User: How can a nanobody grip a site that combines greasy helical side chains, polar glutamines and a strand's hydrogen-bonding backbone? The target is a bacterial stabilization protein, possibly one domain of it.

Target: MKLRYTLPALADLDSILTYVAEASPRGAARVQQRIQHVIDLLLTHPEIGLRTDDPDIRRLTTTPYPFLVFYEIGNEEIIIHAIRHGARDPGGMPGSHGSI

Starting nanobody: QVQLVESGGGLAKPGGSLRLSCVATGTDLKYYDAGWYRQAPGKDRELVAEITIFGITKYADSVKGRFTISRDDAKNAVYLQMSDLKSEDTAVYYCNIDLVVIDDSRPGRSSYWGQGTRVTVSS

In silico complex, binder last:
């Protein structure tokens, strides 16, 4: 089982970590480590995410952080499609991005 | 064509230091996880250190606290700083990169290895 990212997913992660780092550089490191840990769990437990309206896409929360990882279970691979701030943006940011 | 060129190996005394470099050409390293592996004579190749595209590192227990992996994507390079060298660190060290970006046109290979650089630690 191999981990893959789409280019939009990499852009999403860069945007999230930049946003968090502006308020707290140490916070950005913790968020990155948590997101990586959650994604690594998918390699051994690919079905732990909730199904979305797209039958090929699942989502998984990065608890305690408000980020959602959107992924697909492919043939011998996990594909990360998007990483988004939760549906509500308490910091004033717009809702969903529609990158999936 | 993708190539990895290792350098910085050589002879060191116990307690000494070496810095290994691995320069990638023919691709952008920022799309790859990277690592250093080593193989001593008569032994299997083993992971020494790895670093993700996000800069998250993992080390073998035998080198933790003595070795540091780093990457500089602007220079297309991966480094291994080796400190407090021991005779058991004697091996050929190999750089490895693994593509983590999905590409619909898919190249024939997603993983590449360098030719290796020899490190010898002798008293």
């Amino acid at each position: 089982m191999k981990l893959r990212y789409t280019l939009p997913a990499l852009a999403d992660l860069d945007s999230i970590l930049t946003y968090v780092a502006e308020a707290s550089p140490r916070g950005a490191a913790r968020v990155q480590q948590r997101i990586q840990h959650v994604i690594d769990l998918l390699l051994t437990h690919p079905e732990i995410g909730l199904r979305t309206d797209d039958p090929d896409i699942r989502r998984l929360t990065t608890t305690p952080y408000p980020f959602l990882v959107f992924y697909e279970i492919g043939n011998e691979e996990i594909i990360i499609h998007a990483i988004r701030h939760g549906a509500r943006d308490p910091g004033g940011m717009p809702g969903s991005h529609g990158s999936i | 064509q993708v190539q990895l060129v290792e350098s910085g190996g050589g002879l060191a005394k116990p307690g000494g230091s070496l810095r290994l470099s691995c320069v990638a050409t023919g691709t952008d390293l920022k799309y790859y996880d990277a690592g250093w592996y080593r193989q001593a004579p008569g032994k299997d190749r083993e992971l020494v250190a790895e670093i993700t595209i996000f800069g998250i590192t993992k080390y073998a227990d035998s080198v933790k606290g003595r070795f540091t992996i780093s990457r500089d994507d602007a220079k297309n390079a991966v480094y291994l700083q080796m400190s407090d060298l021991k005779s058991e660190d004697t091996a050929v060290y190999y750089c490895n990169i693994d593509l983590v970006v999905i590409d619909d046109s898919r190249p024939g290979r997603s993983s590449y290895w360098g030719q290796g650089t020899r490190v010898t630690v002798s008293s």

Model: It has to bury nonpolar surface while leaving polar groups with partners. All structures and binding changes here are computed predictions, not laboratory measurements. Numbering runs sequentially along each chain, without an antibody scheme. Each mutant is compared with the parent sequence, the best nanobody so far.

User: In CDR2, Phe54 lies against target Tyr5, Leu10, Leu13 and Gln32, with a backbone hydrogen bond to Gln32. Phenylalanine 54 to alanine: keep or toss?

Model: Toss; predicted binding worsens. No reliable pose emerges, but a methyl group probably fills too little of this nonpolar patch.

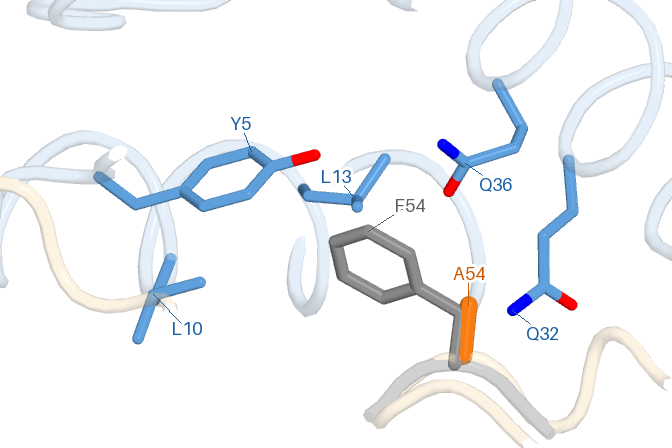
Phenylalanine 54 to alanine, overlaid on the parent pose, with the old side chain gray, the new orange, and target Tyr5, Leu10, Leu13 and Gln32 blue. Dashes in these pictures mark polar contacts in a single prediction; the text counts only contacts that most of the models share.

User: In CDR3, Val101 touches target Leu7. How would binding shift with valine 101 to leucine?

Model: It is not expected to shift, so valine stays. Leucine reaches target Leu7 and Leu10, and a backbone hydrogen bond to target Arg4 passes from binder Leu99 to Leu101, apparently without net benefit.

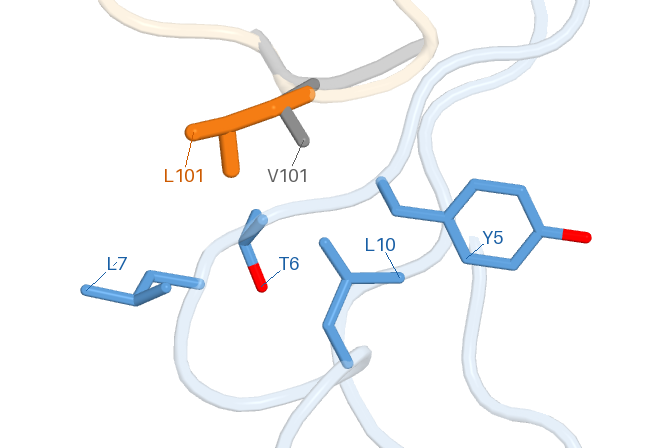
Valine 101 to leucine, beside target Leu7 and Leu10.

User: Phe54 covers the patch around target Leu13, Leu99 bonds to target Arg4, and Ile102 touches target Arg4, Thr6 and Ile79 while pairing backbones with Tyr5. How does a mutant combining phenylalanine 54 to methionine, leucine 99 to tyrosine and isoleucine 102 to alanine fare?

Model: Far better in prediction, and it becomes the parent sequence. Met54 contacts target Leu13, Gln32, Ile35 and Gln36, keeping the backbone bond. Tyr99 has no steady partner, and Ala102 loses only target Thr6. Flexible methionine may fit the helices better, but this mutant cannot apportion credit.

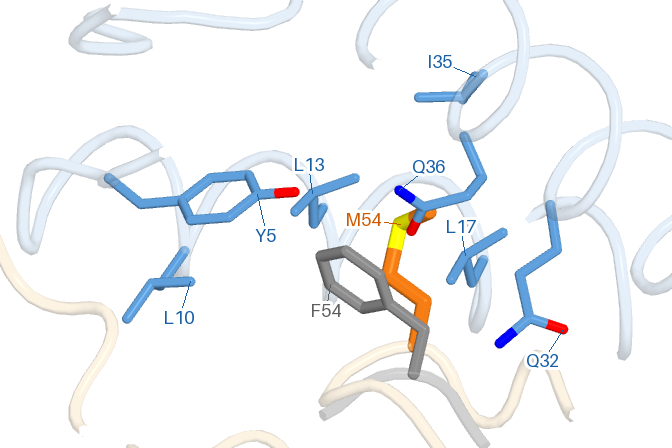
Phenylalanine 54 to methionine, among target Leu13, Gln32, Ile35 and Gln36.

User: Gly55 grazes target Gln32, Ile56 rests on Gln32, Gln33 and Gln36, and Val101 touches target Leu7 and bonds to Arg4. Would glycine 55 to tyrosine, isoleucine 56 to leucine and valine 101 to tyrosine tighten or loosen the grip?

Model: Loosen it greatly, by prediction, leaving no dependable pose. Two added rings may crowd the interface.

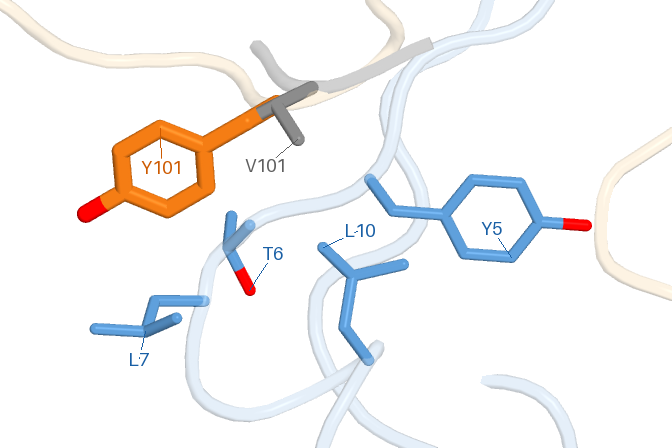
Valine 101 to tyrosine, near target Leu7 and Leu10.

User: Met54 sits against the target's helices, Tyr99 lacks a steady partner, and Ala102 meets target Arg4, Tyr5 and Ile79. Methionine 54 to leucine, tyrosine 99 to arginine and alanine 102 to isoleucine: keep or toss?

Model: Toss; computed binding worsens sharply. The placement is uncertain, so a poor fit of the branched side chains is only a guess.

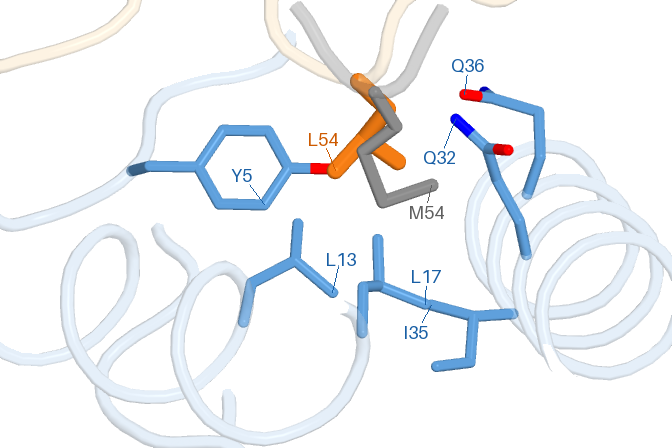
Methionine 54 to leucine, near target Leu13 and Ile35.

User: Ile56 covers the target's three glutamines, and Val101 meets target Leu7 and Arg4. How would binding shift with isoleucine 56 to asparagine and valine 101 to tryptophan?

Model: It is predicted to weaken greatly, with no settled pose. Lost nonpolar packing, tryptophan's bulk or both could be responsible.

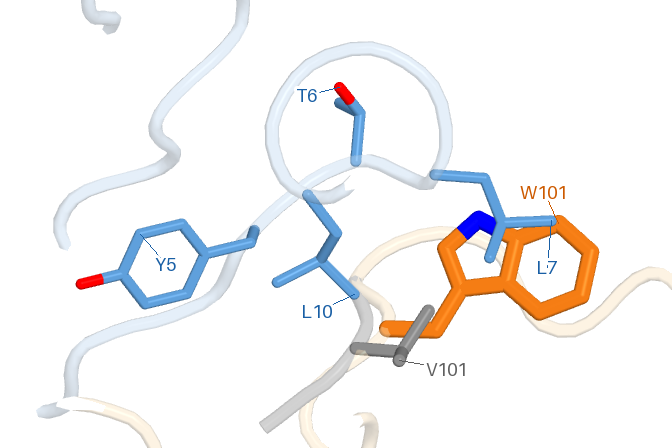
Valine 101 to tryptophan, near target Leu7 and Leu10.

User: Ala102 lies against target Arg4 and Ile79 and pairs with Tyr5. How does alanine 102 to leucine fare against the parent sequence?

Model: Much worse, computationally. No trustworthy complex forms, which suggests that bulk is hard to accommodate where the backbones pair.

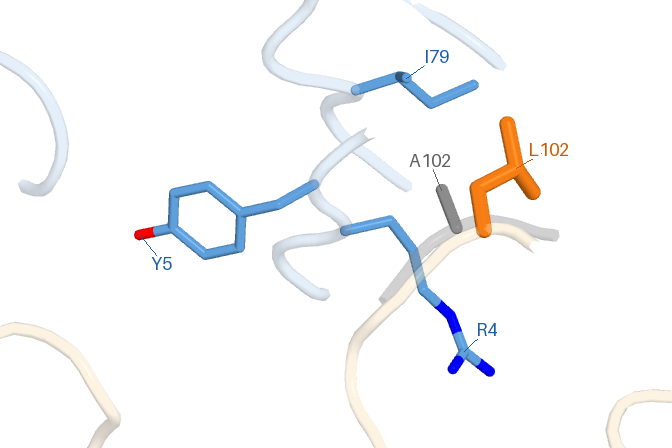
Alanine 102 to leucine, beside target Arg4, Tyr5 and Ile79.

User: Thr52 only brushes target Gln36. Would threonine 52 to asparagine tighten or loosen the grip?

Model: Tighten it, the prediction says, and this becomes the parent sequence. Asn52 hydrogen-bonds to target Gln36, although Ala102 loses contact with target Arg4. The amide probably reaches a partner that threonine's hydroxyl cannot.

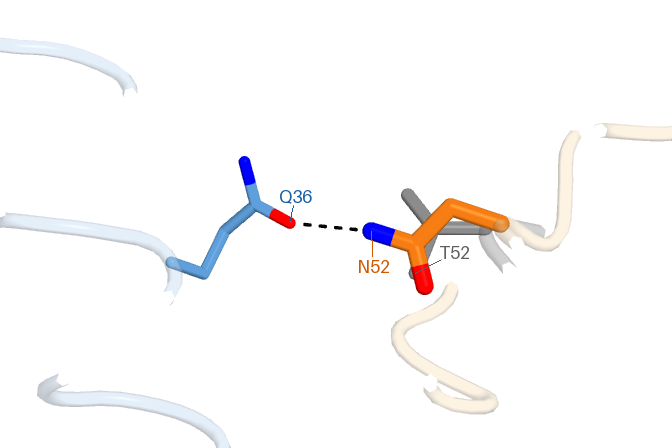
Threonine 52 to asparagine, beside target Gln36.

User: Met54 contacts target Leu13, Gln32, Ile35 and Gln36, while Val101 touches target Leu7. Methionine 54 to asparagine and valine 101 to glutamine: keep or toss?

Model: Toss; predicted binding falls steeply, with no credible pose. Both mutations put amides by nonpolar surface, where shedding water is probably costly.

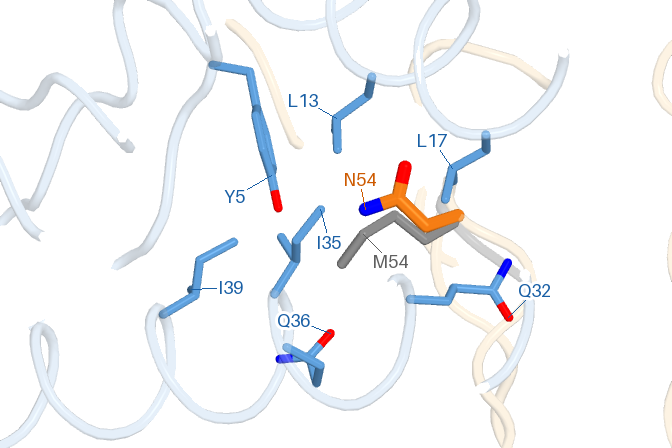
Methionine 54 to asparagine, overlaid on the parent pose near target Leu13, Leu17 and Ile35.

User: With Met54 in that same helical patch, how would binding shift with methionine 54 to phenylalanine alone?

Model: It is expected to weaken. The ring gains target Tyr5 and keeps the backbone bond, but stops packing against Gln32 and Ile35. Binder Ile56 loses target Gln32 and Gln33, and binder Ser110 loses its hydrogen bond to target Lys2. The rigid ring seems to unsettle the wider fit.

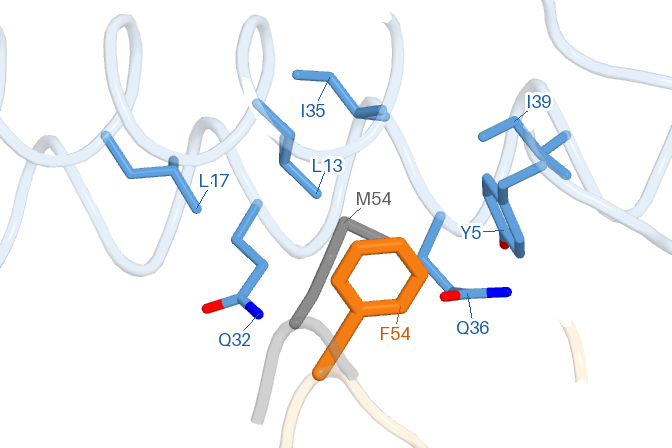
Methionine 54 to phenylalanine, among target Tyr5, Leu13, Ile35 and Gln36.

User: In CDR1, Tyr31 touches target Leu7 and Leu10, while Ile56 spans the target's glutamines. How does tyrosine 31 to tryptophan with isoleucine 56 to serine fare?

Model: Far worse, as modelled. Trp31 retains only target Leu10 and Ser56 only target Gln36. Ala102 regains target Arg4, but the bond to target Lys2 disappears. Thinner packing at either mutated position could explain it.

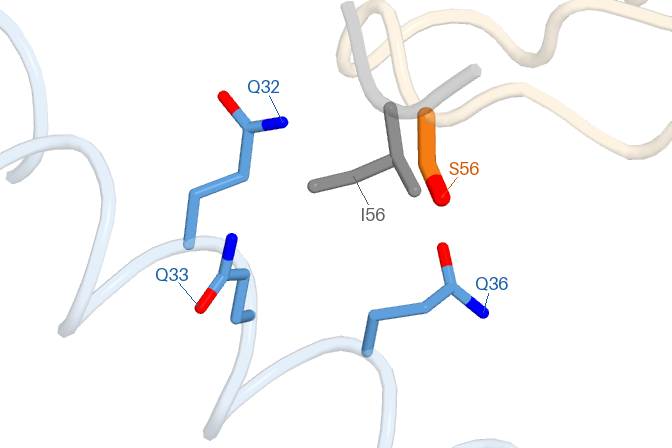
Isoleucine 56 to serine, beside target Gln32, Gln33 and Gln36.

User: Asn52 bonds to target Gln36, Met54 fills the helical patch, and Ile56 covers the glutamines. Would asparagine 52 to threonine, methionine 54 to histidine and isoleucine 56 to asparagine tighten or loosen the grip?

Model: The predicted grip loosens greatly, with no reliable placement. The mutant probably sacrifices both a hydrogen bond and nonpolar packing.

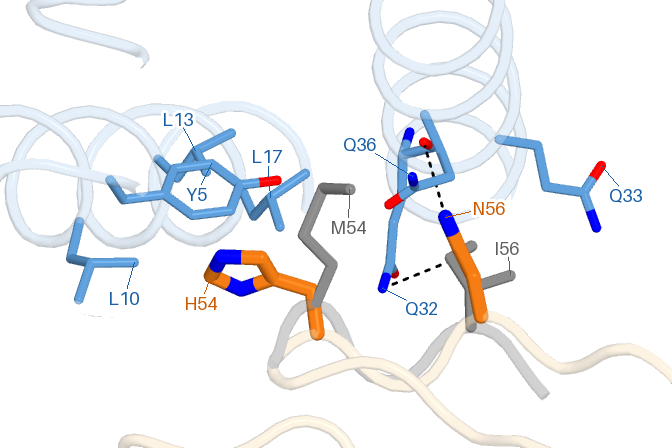
Methionine 54 to histidine and isoleucine 56 to asparagine, near target Leu13, Gln32 and Gln36.

User: Ile56 rests on the glutamines, Tyr99 grazes target Arg4, and Asp103 has no steady contact. Isoleucine 56 to threonine, tyrosine 99 to arginine and aspartate 103 to asparagine: keep or toss?

Model: Toss; modelled binding is much worse. The nanobody shifts, Thr56 merely skims target Gln32 and Gln36, and the bond to target Lys2 goes, though Arg99 makes a backbone bond to target Arg4. Reduced packing may contribute, as may extra positive charge near those basic residues.

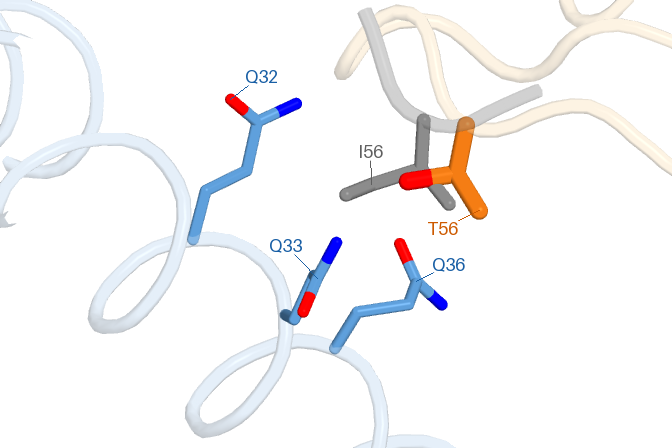
Isoleucine 56 to threonine, beside target Gln32, Gln33 and Gln36.

User: Met54 reaches target Ile35 in the helical patch, and Tyr99 brushes target Arg4. How would binding shift with methionine 54 to phenylalanine and tyrosine 99 to leucine?

Model: It is predicted to weaken greatly. Leu99 and Ala102 engage target Arg4, but Phe54 misses target Ile35, Ile56 loses two glutamines, and the bond to target Lys2 breaks. Phenylalanine alone costs less, suggesting that Tyr99 helps, though its contacts do not explain how.

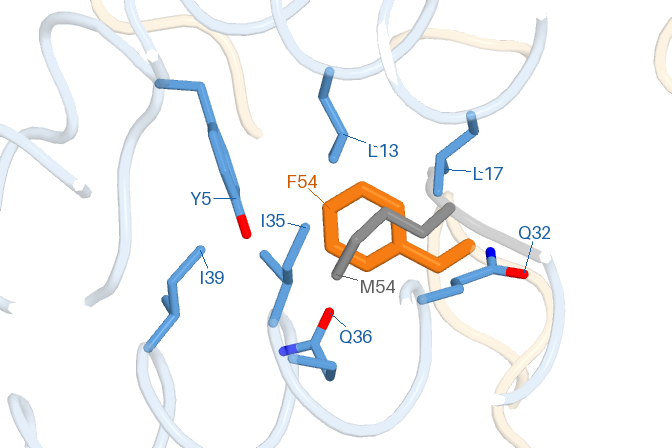
Methionine 54 to phenylalanine, near target Tyr5, Leu13, Gln32 and Gln36.

User: Ile56 lies across target Gln32, Gln33 and Gln36. How does isoleucine 56 to tyrosine fare?

Model: About equally in prediction, so the parent sequence stands. Tyr56 contacts only target Gln36, while Ala102 regains target Arg4, perhaps offsetting the loss.

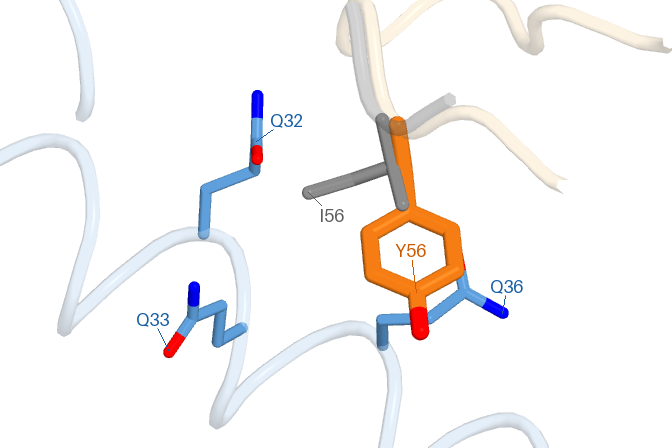
Isoleucine 56 to tyrosine, beside target Gln32, Gln33 and Gln36.

User: Ala102 pairs with target Tyr5 and touches Ile79. Would alanine 102 to isoleucine tighten or loosen the grip?

Model: Loosen it greatly, as computed. Isoleucine keeps those contacts and adds target Arg4 and Thr6, yet binder Ser110 loses target Lys2. As with leucine, bulk here may strain the loop's fit, despite the extra contacts.

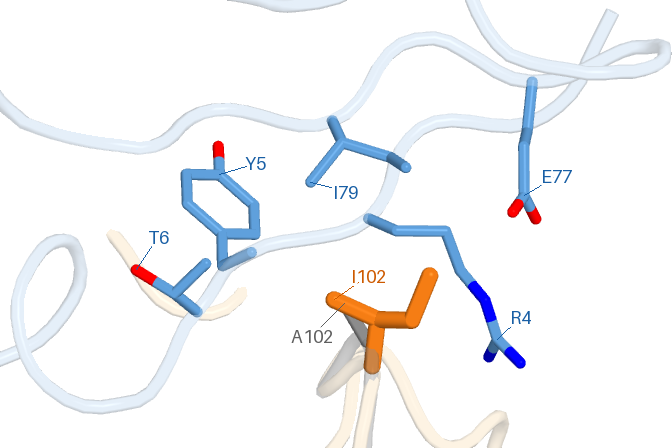
Alanine 102 to isoleucine, among target Arg4, Tyr5, Thr6 and Ile79.

User: Ile53 touches target Tyr5, and Ile56 the three glutamines. Isoleucine 53 to valine and isoleucine 56 to tyrosine: keep or toss?

Model: Keep; predicted binding improves, giving a new parent sequence. Val53 contacts target Tyr5 and Leu10, and Tyr56 covers all three glutamines, although Tyr31 loses target Leu10. Since tyrosine alone is neutral, the smaller valine probably helps, either directly or by letting the ring settle.

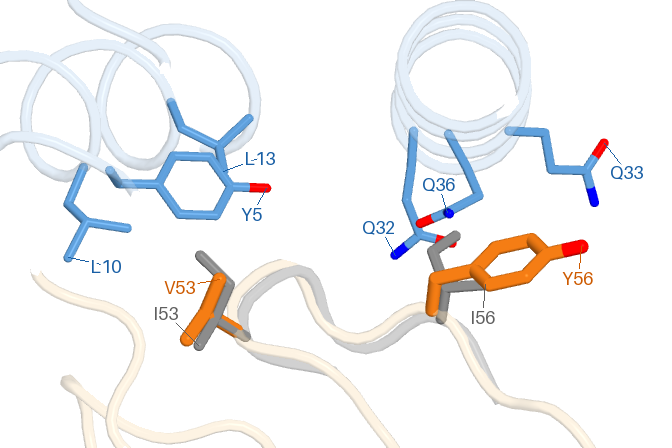
Isoleucine 53 to valine and isoleucine 56 to tyrosine, near target Tyr5, Leu10, Gln32, Gln33 and Gln36.

User: Tyr56 now spans those glutamines. How would binding shift with tyrosine 56 to glycine?

Model: It is expected to weaken, so tyrosine stays. Glycine scarcely reaches target Gln32 and Gln36, and Met54 loses a contact with target Leu17. The ring may both cover the helix and steady its own loop.

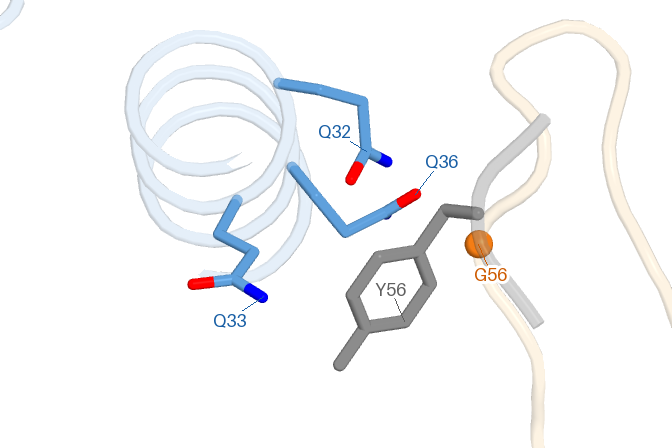
Tyrosine 56 to glycine, beside target Gln32, Gln33 and Gln36.

User: Which design comes out best overall?

Model: The one carrying Asn52, Val53, Met54, Tyr56, Tyr99 and Ala102. Its interface is confidently modelled, and its predicted binding is far better than the starting nanobody's.

Best design: QVQLVESGGGLAKPGGSLRLSCVATGTDLKYYDAGWYRQAPGKDRELVAEINVMGYTKYADSVKGRFTISRDDAKNAVYLQMSDLKSEDTAVYYCNIDYVVADDSRPGRSSYWGQGTRVTVSS

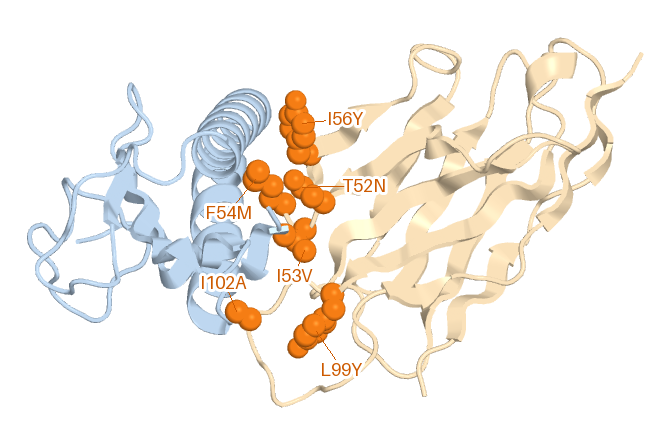
The whole final complex, with the target pale blue, the nanobody pale orange and side chains that differ from the start as orange spheres.

User: What does this target want from a binder?

Model: In CDR2, the predictions favor flexible, nonpolar methionine at 54 against target Leu13, Leu17 and Ile35, and asparagine at 52 to bond with target Gln36. They favor a substantial side chain at 56 across the glutamines, best as tyrosine paired with valine at 53.

In CDR3, they favor backbone pairing of Val100 and Ala102 with target Tyr5, and a modest aliphatic residue at 101, which joins binder Tyr31 against target Leu7. Tyrosine at 99 appears useful for unclear reasons.

They argue against leucine or isoleucine at 102, alanine or phenylalanine at 54, and glycine at 56. Polar residues at 54, small polar ones at 56, and aromatics or glutamine at 101 also look unfavorable, though that evidence comes only from combined mutations.